Q: The target is nicotinic acid mononucleotide adenyltransferase from Flavicella, possibly just one domain of it: MKKLLMIVFVMTAFVLNAQDITANNKVNTPKYEKEGNLVKVTKFYSTGEVREQGFYDAEKKLTGKWIQFNKQGKKTTIAHYYKGAKVGKWFVWKGETLLEVDYEASRIASVNEWKGGASVIADN
The starting design is a 78-residue minibinder: MIDFSDVDAFFKKFSAYLKKALGDRPEEFFEDFRKKAKGASKKEARKIFRKLAKKYYEKYGLSEIQLDALADLYEYYV

Here is the predicted structure of the unmutated complex.
């Protein structure tokens, strides 16, 4: 029952987002697009730049690759989810430093730090 | 119970990143956290950290995903 309501909501959001794109995309509401069994979401800054992209599964849980951007279009986070759990290897950019984070079932297993493109063991 | 020496080490390690996001406000965030987390278990301190991080970093446009990861990093190091 809630699945049918949520499917209708998602389809409605797709129609609204398509109209927003046609209308020069000045509305800062999230855009939802069906991609196979997944729903892709795009979120924007108030100024119109892409802030975040990712996927939801059929149960509306975070899944797949999620990317955060700054206003200059540079990636600030690459995340991975499966059925809402944090999984795999994540990359977090903090200025000139890159953190490489390994997740196992939503818990951090290890962290490596990369300064200026050089490899740095997360020995902190 | 949390060990504030581990907390201090974490804030020192991430202070440069926090200064970029907050300007001169890292001290305010740290002092607010220390006050609120006094006597807290590790589990409760993580919840307090997440709540305060959201309050202090929302101004600079950090996403919920980034704040969640920062809280996990806190738990990993502290």
């Amino acid at each position: 029952m809630k699945k049918l309501l949520m499917i209708v909501f998602v389809m409605t959001a797709f129609v609204l987002n398509a109209q927003d794109i046609t209308a020069n995309n000045k509305v800062n509401t999230p855009k939802y697009e069906k991609e196979g069994n997944l729903v892709k979401v795009t979120k924007f800054y108030s100024t119109g730049e892409v802030r975040e992209q990712g996927f939801y599964d059929a149960e509306k849980k975070l899944t797949g690759k999620w990317i955060q951007f700054n206003k200059q279009g540079k990636k600030t986070t690459i995340a991975h989810y499966y059925k809402g759990a944090k999984v795999g290897k994540w990359f977090v950019w903090k200025g000139e430093t890159l953190l490489e984070v390994d997740y196992e079932a939503s818990r951090i297993a290890s962290v490596n730090e990369w300064k200026g493109g050089a490899s740095v063991i997360a020995d902190n | 119970m949390i060990d504030f020496s581990d907390v201090d080490a974490f804030f020192k390690k991430f202070s440069a990143y926090l200064k970029k996001a907050l300007g001169d406000r890292p001290e305010e965030f740290f002092e607010d956290f220390r006050k609120k987390a006094k006597g807290a278990s590790k589990k409760e301190a993580r919840k307090i950290f997440r709540k305060l991080a959201k309050k202090y970093y929302e101004k600079y446009g950090l996403s919920e995903i980034q704040l969640d990861a920062l809280a996990d990093l806190y738990e990993y190091y502290v």
How does it sit?

A: Every structure and outcome here is a computed prediction, with nothing measured experimentally. The binder lays helices 1 and 4 against the target's strands. On helix 4, I65 rests on the target's W66, Y81 and W90, Q66 on Q68, L73 on I108, and Y76 on I108, S110 and V111. Binder D72 pairs with target K86 and hydrogen-bonds to Y103. On helix 1, K13, F14 and Y17 meet the target's E113, L99 and K94, respectively. Each variant mutates the reference, meaning the best binder so far.

Q: Does I65W hurt predicted binding?

A: Yes, badly. The isoleucine fits against the target's aromatic W66, Y81 and W90, whereas with tryptophan the binder cannot be placed reliably. The large ring probably needs more room than this patch offers.

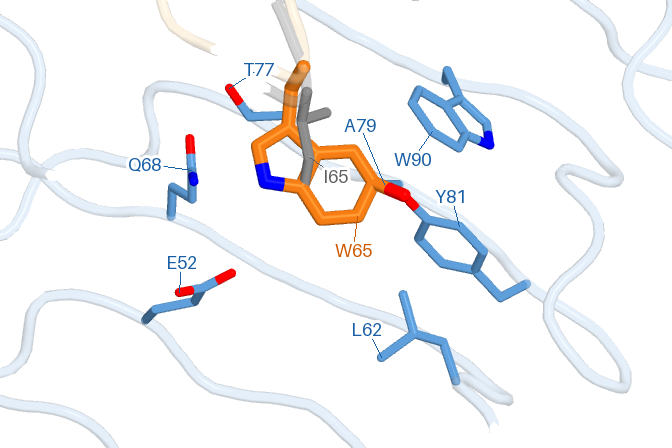
I65W near target Y81 and W90, with the old side chain gray, the new one orange and target residues blue. The close-ups each come from a single predicted structure, whose polar contacts are dashed; the discussion ignores those that don't recur across predictions.

Q: Give me a call on L73E: keep, cut, or indifferent?

A: Cut; predicted binding worsens sharply. Leucine makes a hydrophobic contact with target I108, and glutamate leaves the docking uncertain. Burying a charge against that nonpolar surface is the likely cost.

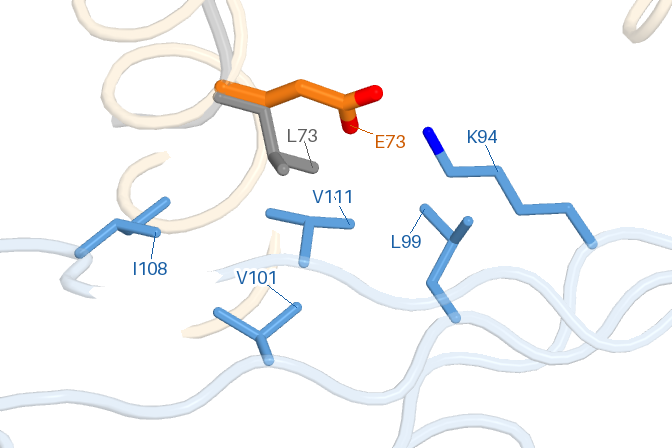
L73E laid onto the earlier pose, near target L99, V101 and I108.

Q: Verdict on Q66M?

A: Beneficial in the prediction, so it becomes the reference. Methionine lies against target Q68 as glutamine did, perhaps with less polar surface to strip of water. Elsewhere, binder Y77 gains a hydrogen bond to target E113, and binder K13 a backbone hydrogen bond to target K94, though this brings like charges close. Binder Y17 leaves K94, and binder R46 moves away from the similarly charged target K86. These shifts may share in the gain.

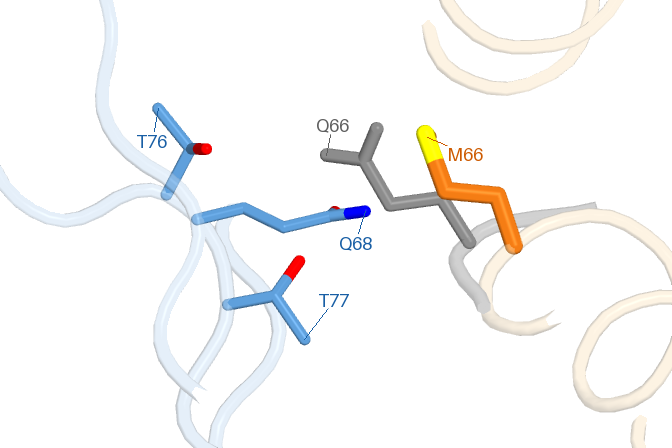
Q66M beside target Q68, T76 and T77.

Q: Is the Y76W variant's predicted binding stronger or weaker?

A: Much weaker. In the reference, the tyrosine covers target I108, S110 and V111 and hydrogen-bonds to the V111 backbone. Tryptophan yields no dependable complex. It is still aromatic, but its wider ring and differently placed donor probably cannot reproduce that fit.

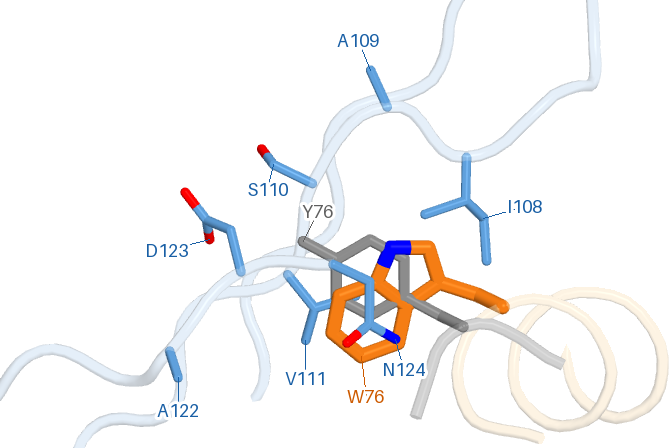
Y76W beside target I108, S110 and V111.

Q: What impact does M66R have on binding strength?

A: Predicted strength falls steeply. The methionine's contact with target Q68 gives way to an uncertain placement of the whole binder. Polar glutamine is tolerated here, so arginine's charge or length is a likelier problem than polarity itself.

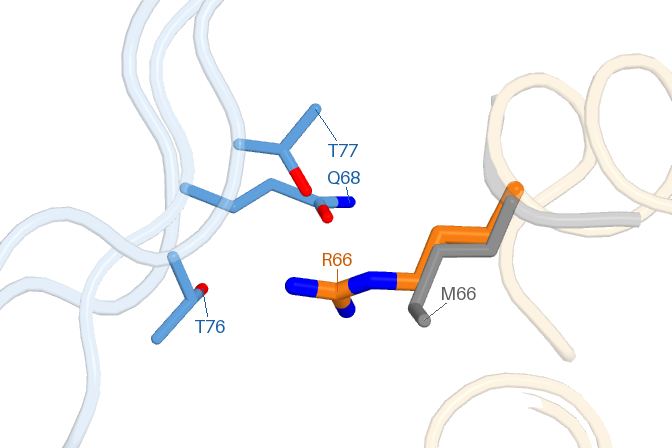
M66R laid onto the earlier pose, near target Q68, T76 and T77.

Q: Up, down, or flat: binding after I65T?

A: Far down, as modelled, with no trustworthy docking left. Threonine branches like isoleucine, but it is smaller and brings a hydroxyl to the target's W66, Y81 and W90. Those rings seem to need a more hydrophobic partner.

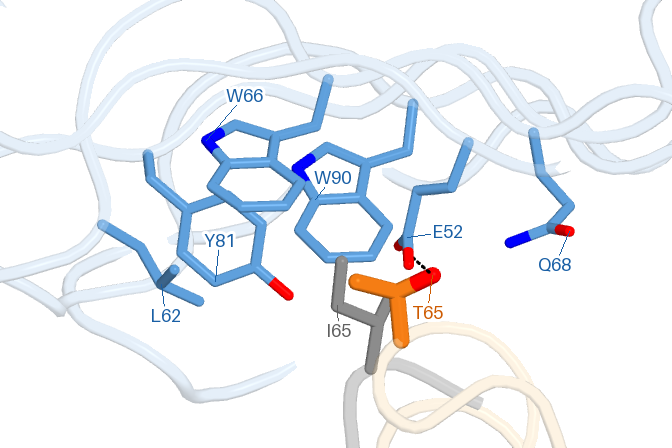
I65T among target W66, Y81 and W90.

Q: Does Y76N hurt binding?

A: Yes, the predicted loss is large, and the binder's position becomes unclear. Asparagine can form hydrogen bonds, but it is probably too short to reach the target's V111 backbone or cover I108 and S110. Neither a smaller nor a larger side chain has replaced this tyrosine successfully.

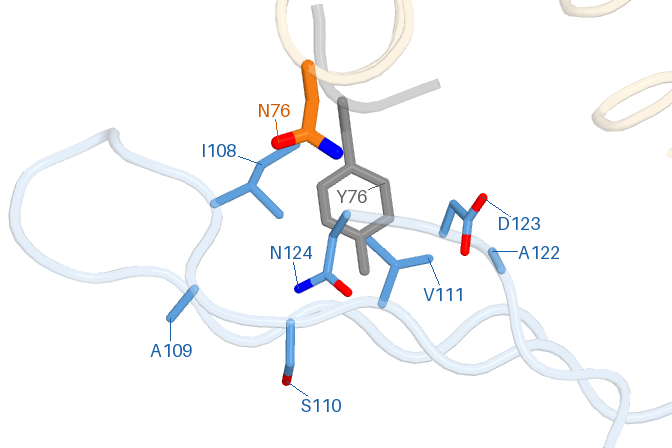
Y76N beside target I108, S110 and V111.

Q: Keep, cut, or indifferent on D72F?

A: Cut; computed binding is far worse. Aspartate forms a salt bridge with target K86 and a hydrogen bond with Y103, while touching Y103 and I108. Phenylalanine can make neither polar interaction and adds bulk, which may explain why no reliable arrangement emerges.

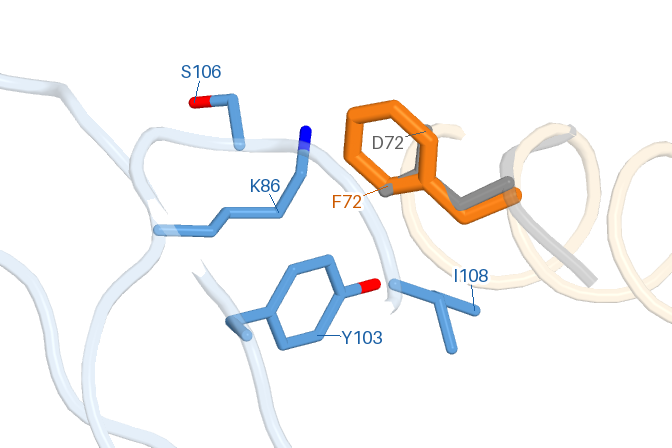
D72F laid onto the earlier pose, near target K86, Y103 and I108.

Q: And the verdict on D72M?

A: Strongly detrimental in the prediction, again without a credible docking. Methionine is slimmer and more flexible than phenylalanine, yet fares poorly too. That points to the missing carboxylate, the partner for target K86 and Y103, as the shared problem.

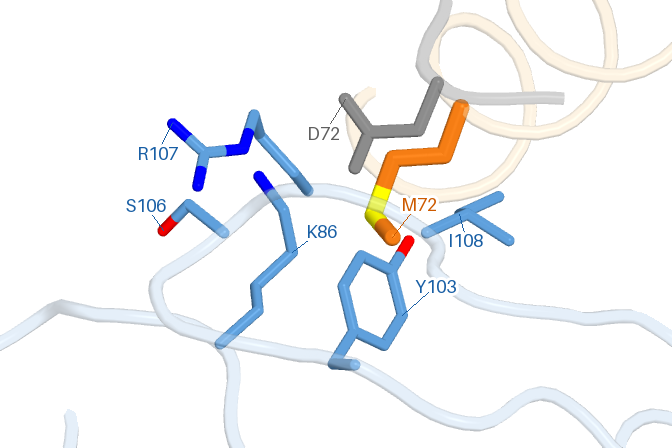
D72M laid onto the earlier pose, near target K86, Y103 and I108.

Q: Stronger or weaker with I65V?

A: Neither; predicted binding is about equal, and the reference keeps isoleucine. Valine retains the contacts with target W66, Y81 and W90. It is close to threonine in shape, so threonine's poor showing probably comes from its hydroxyl more than its size.

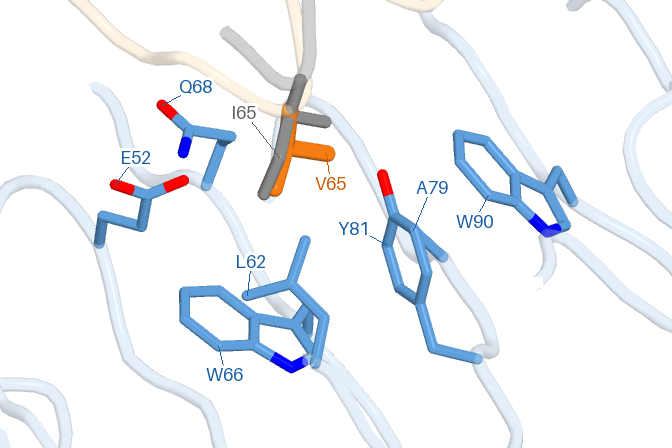
I65V among target W66, Y81 and W90.

Q: How does I65E affect binding strength?

A: It decreases greatly in the model, and the complex is no longer well defined. Glutamate replaces the hydrophobic partner of target W66, Y81 and W90 with a charge, which is presumably costly to bury against those rings.

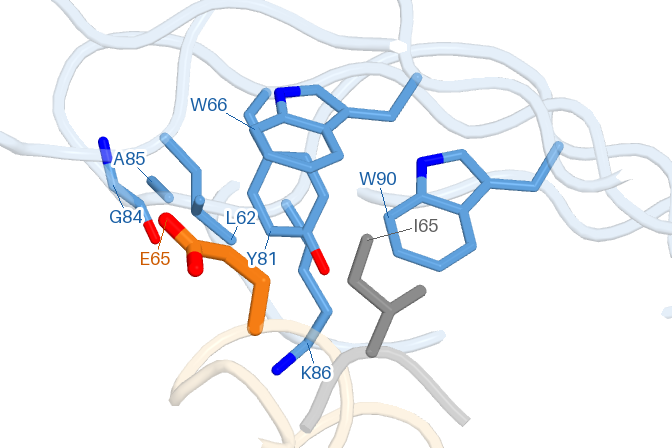
I65E laid onto the earlier pose, near target W66, Y81 and W90.

Q: Up, down, or flat after A69V?

A: Predicted binding is up, and this is the new reference. Alanine, on helix 4, only grazes target W90 and Y103, while valine sits firmly against W90. Its extra methyl groups probably fill a gap, extending the hydrophobic contact that binder I65 makes one turn away.

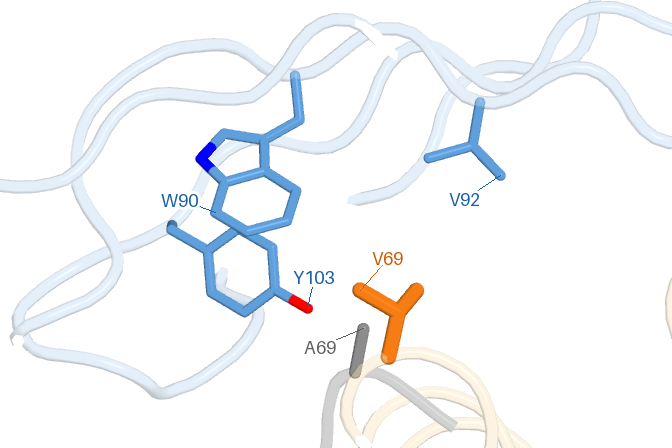
A69V near target W90, V92 and Y103.

Q: Does K20D hurt binding?

A: No, it is predicted to help, and it carries forward. The helix 1 lysine scarcely reaches target T76. Aspartate lies against target K94 and forms a salt bridge with it, so charge complementarity is a plausible cause. Binder K13 loses both its backbone hydrogen bond and its like-charge encounter with K94, and binder F14 also leaves that lysine. Meanwhile, binder Y17 gains contact with target L99, and binder M66 with target V92.

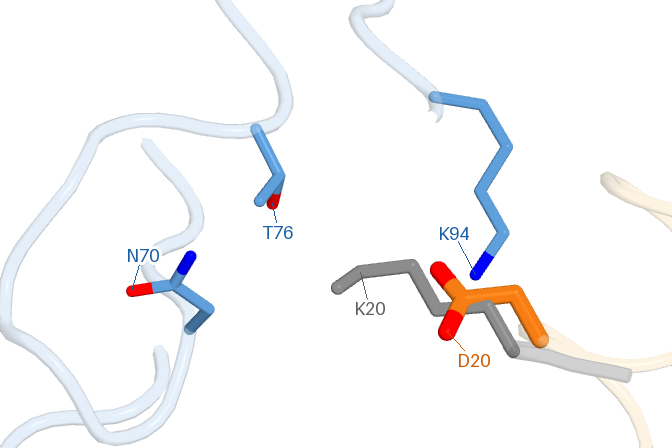
K20D near target N70, T76 and K94.

Q: What is your call on Y17F+L62K+M66N?

A: Cut; predicted binding worsens. Phenylalanine keeps the tyrosine's contacts with target V92, K94 and L99 and adds T97. Asparagine trades methionine's contact with V92 for a hydrogen bond to target T77. Binder position 62, in a loop, has no lasting target contact before or after. However, binder I65 shifts from target W66 and Y81 toward Q68, and binder D68 loses a salt bridge to target K86. Those losses could explain the drop, but no single mutation can be blamed.

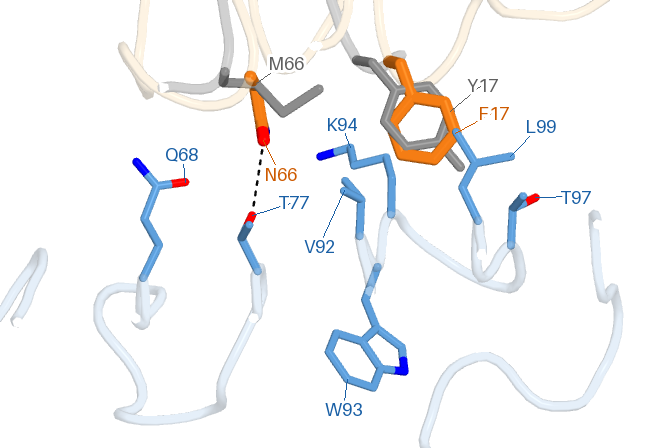
Y17F and M66N near target T77, V92, K94 and L99.

Q: Verdict on Y17F+R34K+M66N?

A: Beneficial as computed, and all three enter the reference. F17 stays on target V92 and K94 but leaves L99. N66 gives up V92, touches target Q68 and hydrogen-bonds to T77. Binder position 34, on helix 2, makes no steady target contact with either side chain. Binder I65 adds Q68 while keeping its aromatic partners. Target K94 loses its contact and salt bridge with binder D20, and is approached by binder F14 and the like-charged K13.

This variant differs from the previous one only at positions 34 and 62. Leucine at 62 may support the loop leading to I65, but a benefit from R34K cannot be excluded.

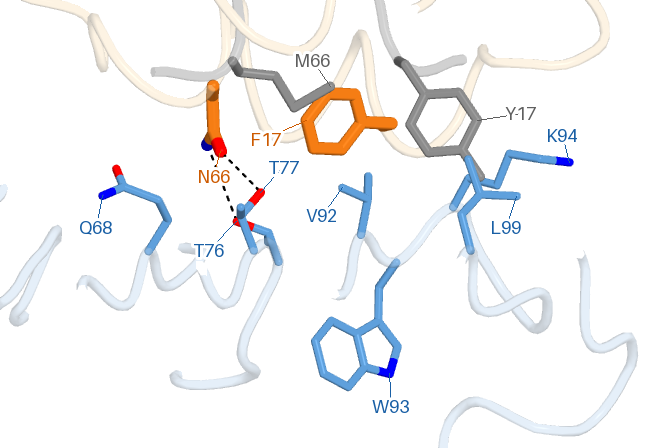
Y17F and M66N near target Q68, T77, V92 and K94.

Q: Stronger or weaker with K13Y+A16P?

A: Stronger in the prediction, so both are kept. The lysine forms a salt bridge with target E113 but also sits against the positive K94. Tyrosine hydrogen-bonds to E113, stays against K94 without the repulsion, and adds a backbone hydrogen bond to it. Proline extends alanine's contact with K94 to target G95, although prolines often disturb helices. Either mutation could account for the gain.

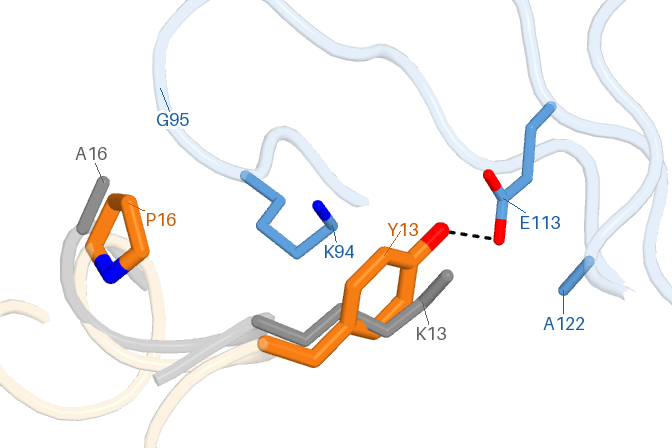
K13Y and A16P near target K94, G95 and E113.

Q: What impact does Y13K+E31K+K55E have?

A: Predicted binding strength is essentially unaffected, and the reference stands. Lysine gives up tyrosine's interactions, regaining the salt bridge with target E113 and the like-charge approach to K94. Binder positions 31 and 55, on helices 2 and 3, have no sustained target contact either way, and binder N66 gains a hydrogen bond to target T76. This hints that tyrosine is dispensable once P16 is present, though the other mutations could mask a loss.

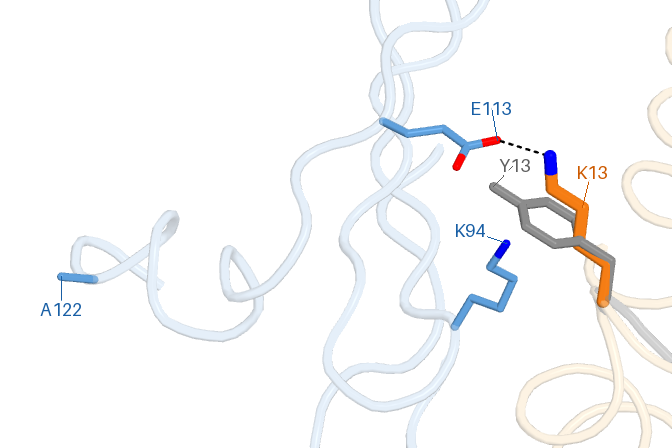
Y13K near target K94, E113 and A122.

Q: Up, down, or flat after S63N?

A: Flat, as predicted, so serine stays. Both side chains hydrogen-bond from the binder's loop to target Q68. Asparagine also rests against it, with no evident benefit.

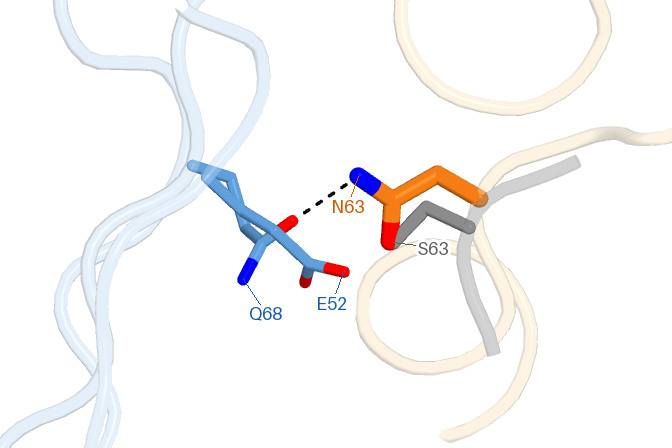
S63N near target E52 and Q68.

Q: Which design is best overall?

A: The one carrying K13Y+A16P+Y17F+K20D+R34K+Q66N+A69V. It has a confidently modelled interface and is predicted to bind far better than the start. Its sequence is: MIDFSDVDAFFKYFSPFLKDALGDRPEEFFEDFKKKAKGASKKEARKIFRKLAKKYYEKYGLSEINLDVLADLYEYYV

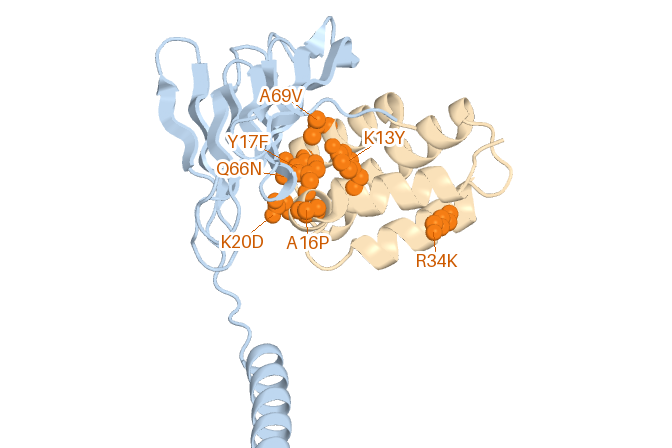
The final complex, with the target pale blue, the binder pale orange and side chains that differ from the start as orange spheres.

Q: What does this target want from a binder?

A: The predictions favor a closely fitted helix 4. Binder position 65 needs a modest, branched hydrophobe, isoleucine or valine, against target W66, Y81 and W90, and valine at 69 extends that contact. Aspartate at 72 suits target K86 and Y103, leucine at 73 suits I108, and tyrosine at 76 suits the strand from I108 to V111. Position 66 accepts neutral side chains, whether glutamine, methionine or asparagine, near target Q68.

Helix 1 appears more adaptable. The favored combination puts Y13, F14 and P16 around target K94, with F17 on V92. Aspartate is preferred to lysine at binder position 20, although its salt bridge does not persist and it ends up against target T76.

The predictions argue against bulk, polarity or charge at binder position 65, arginine at 66, hydrophobic replacements at 72, glutamate at 73, and tryptophan or asparagine at 76. More tentatively, they favor keeping leucine at 62.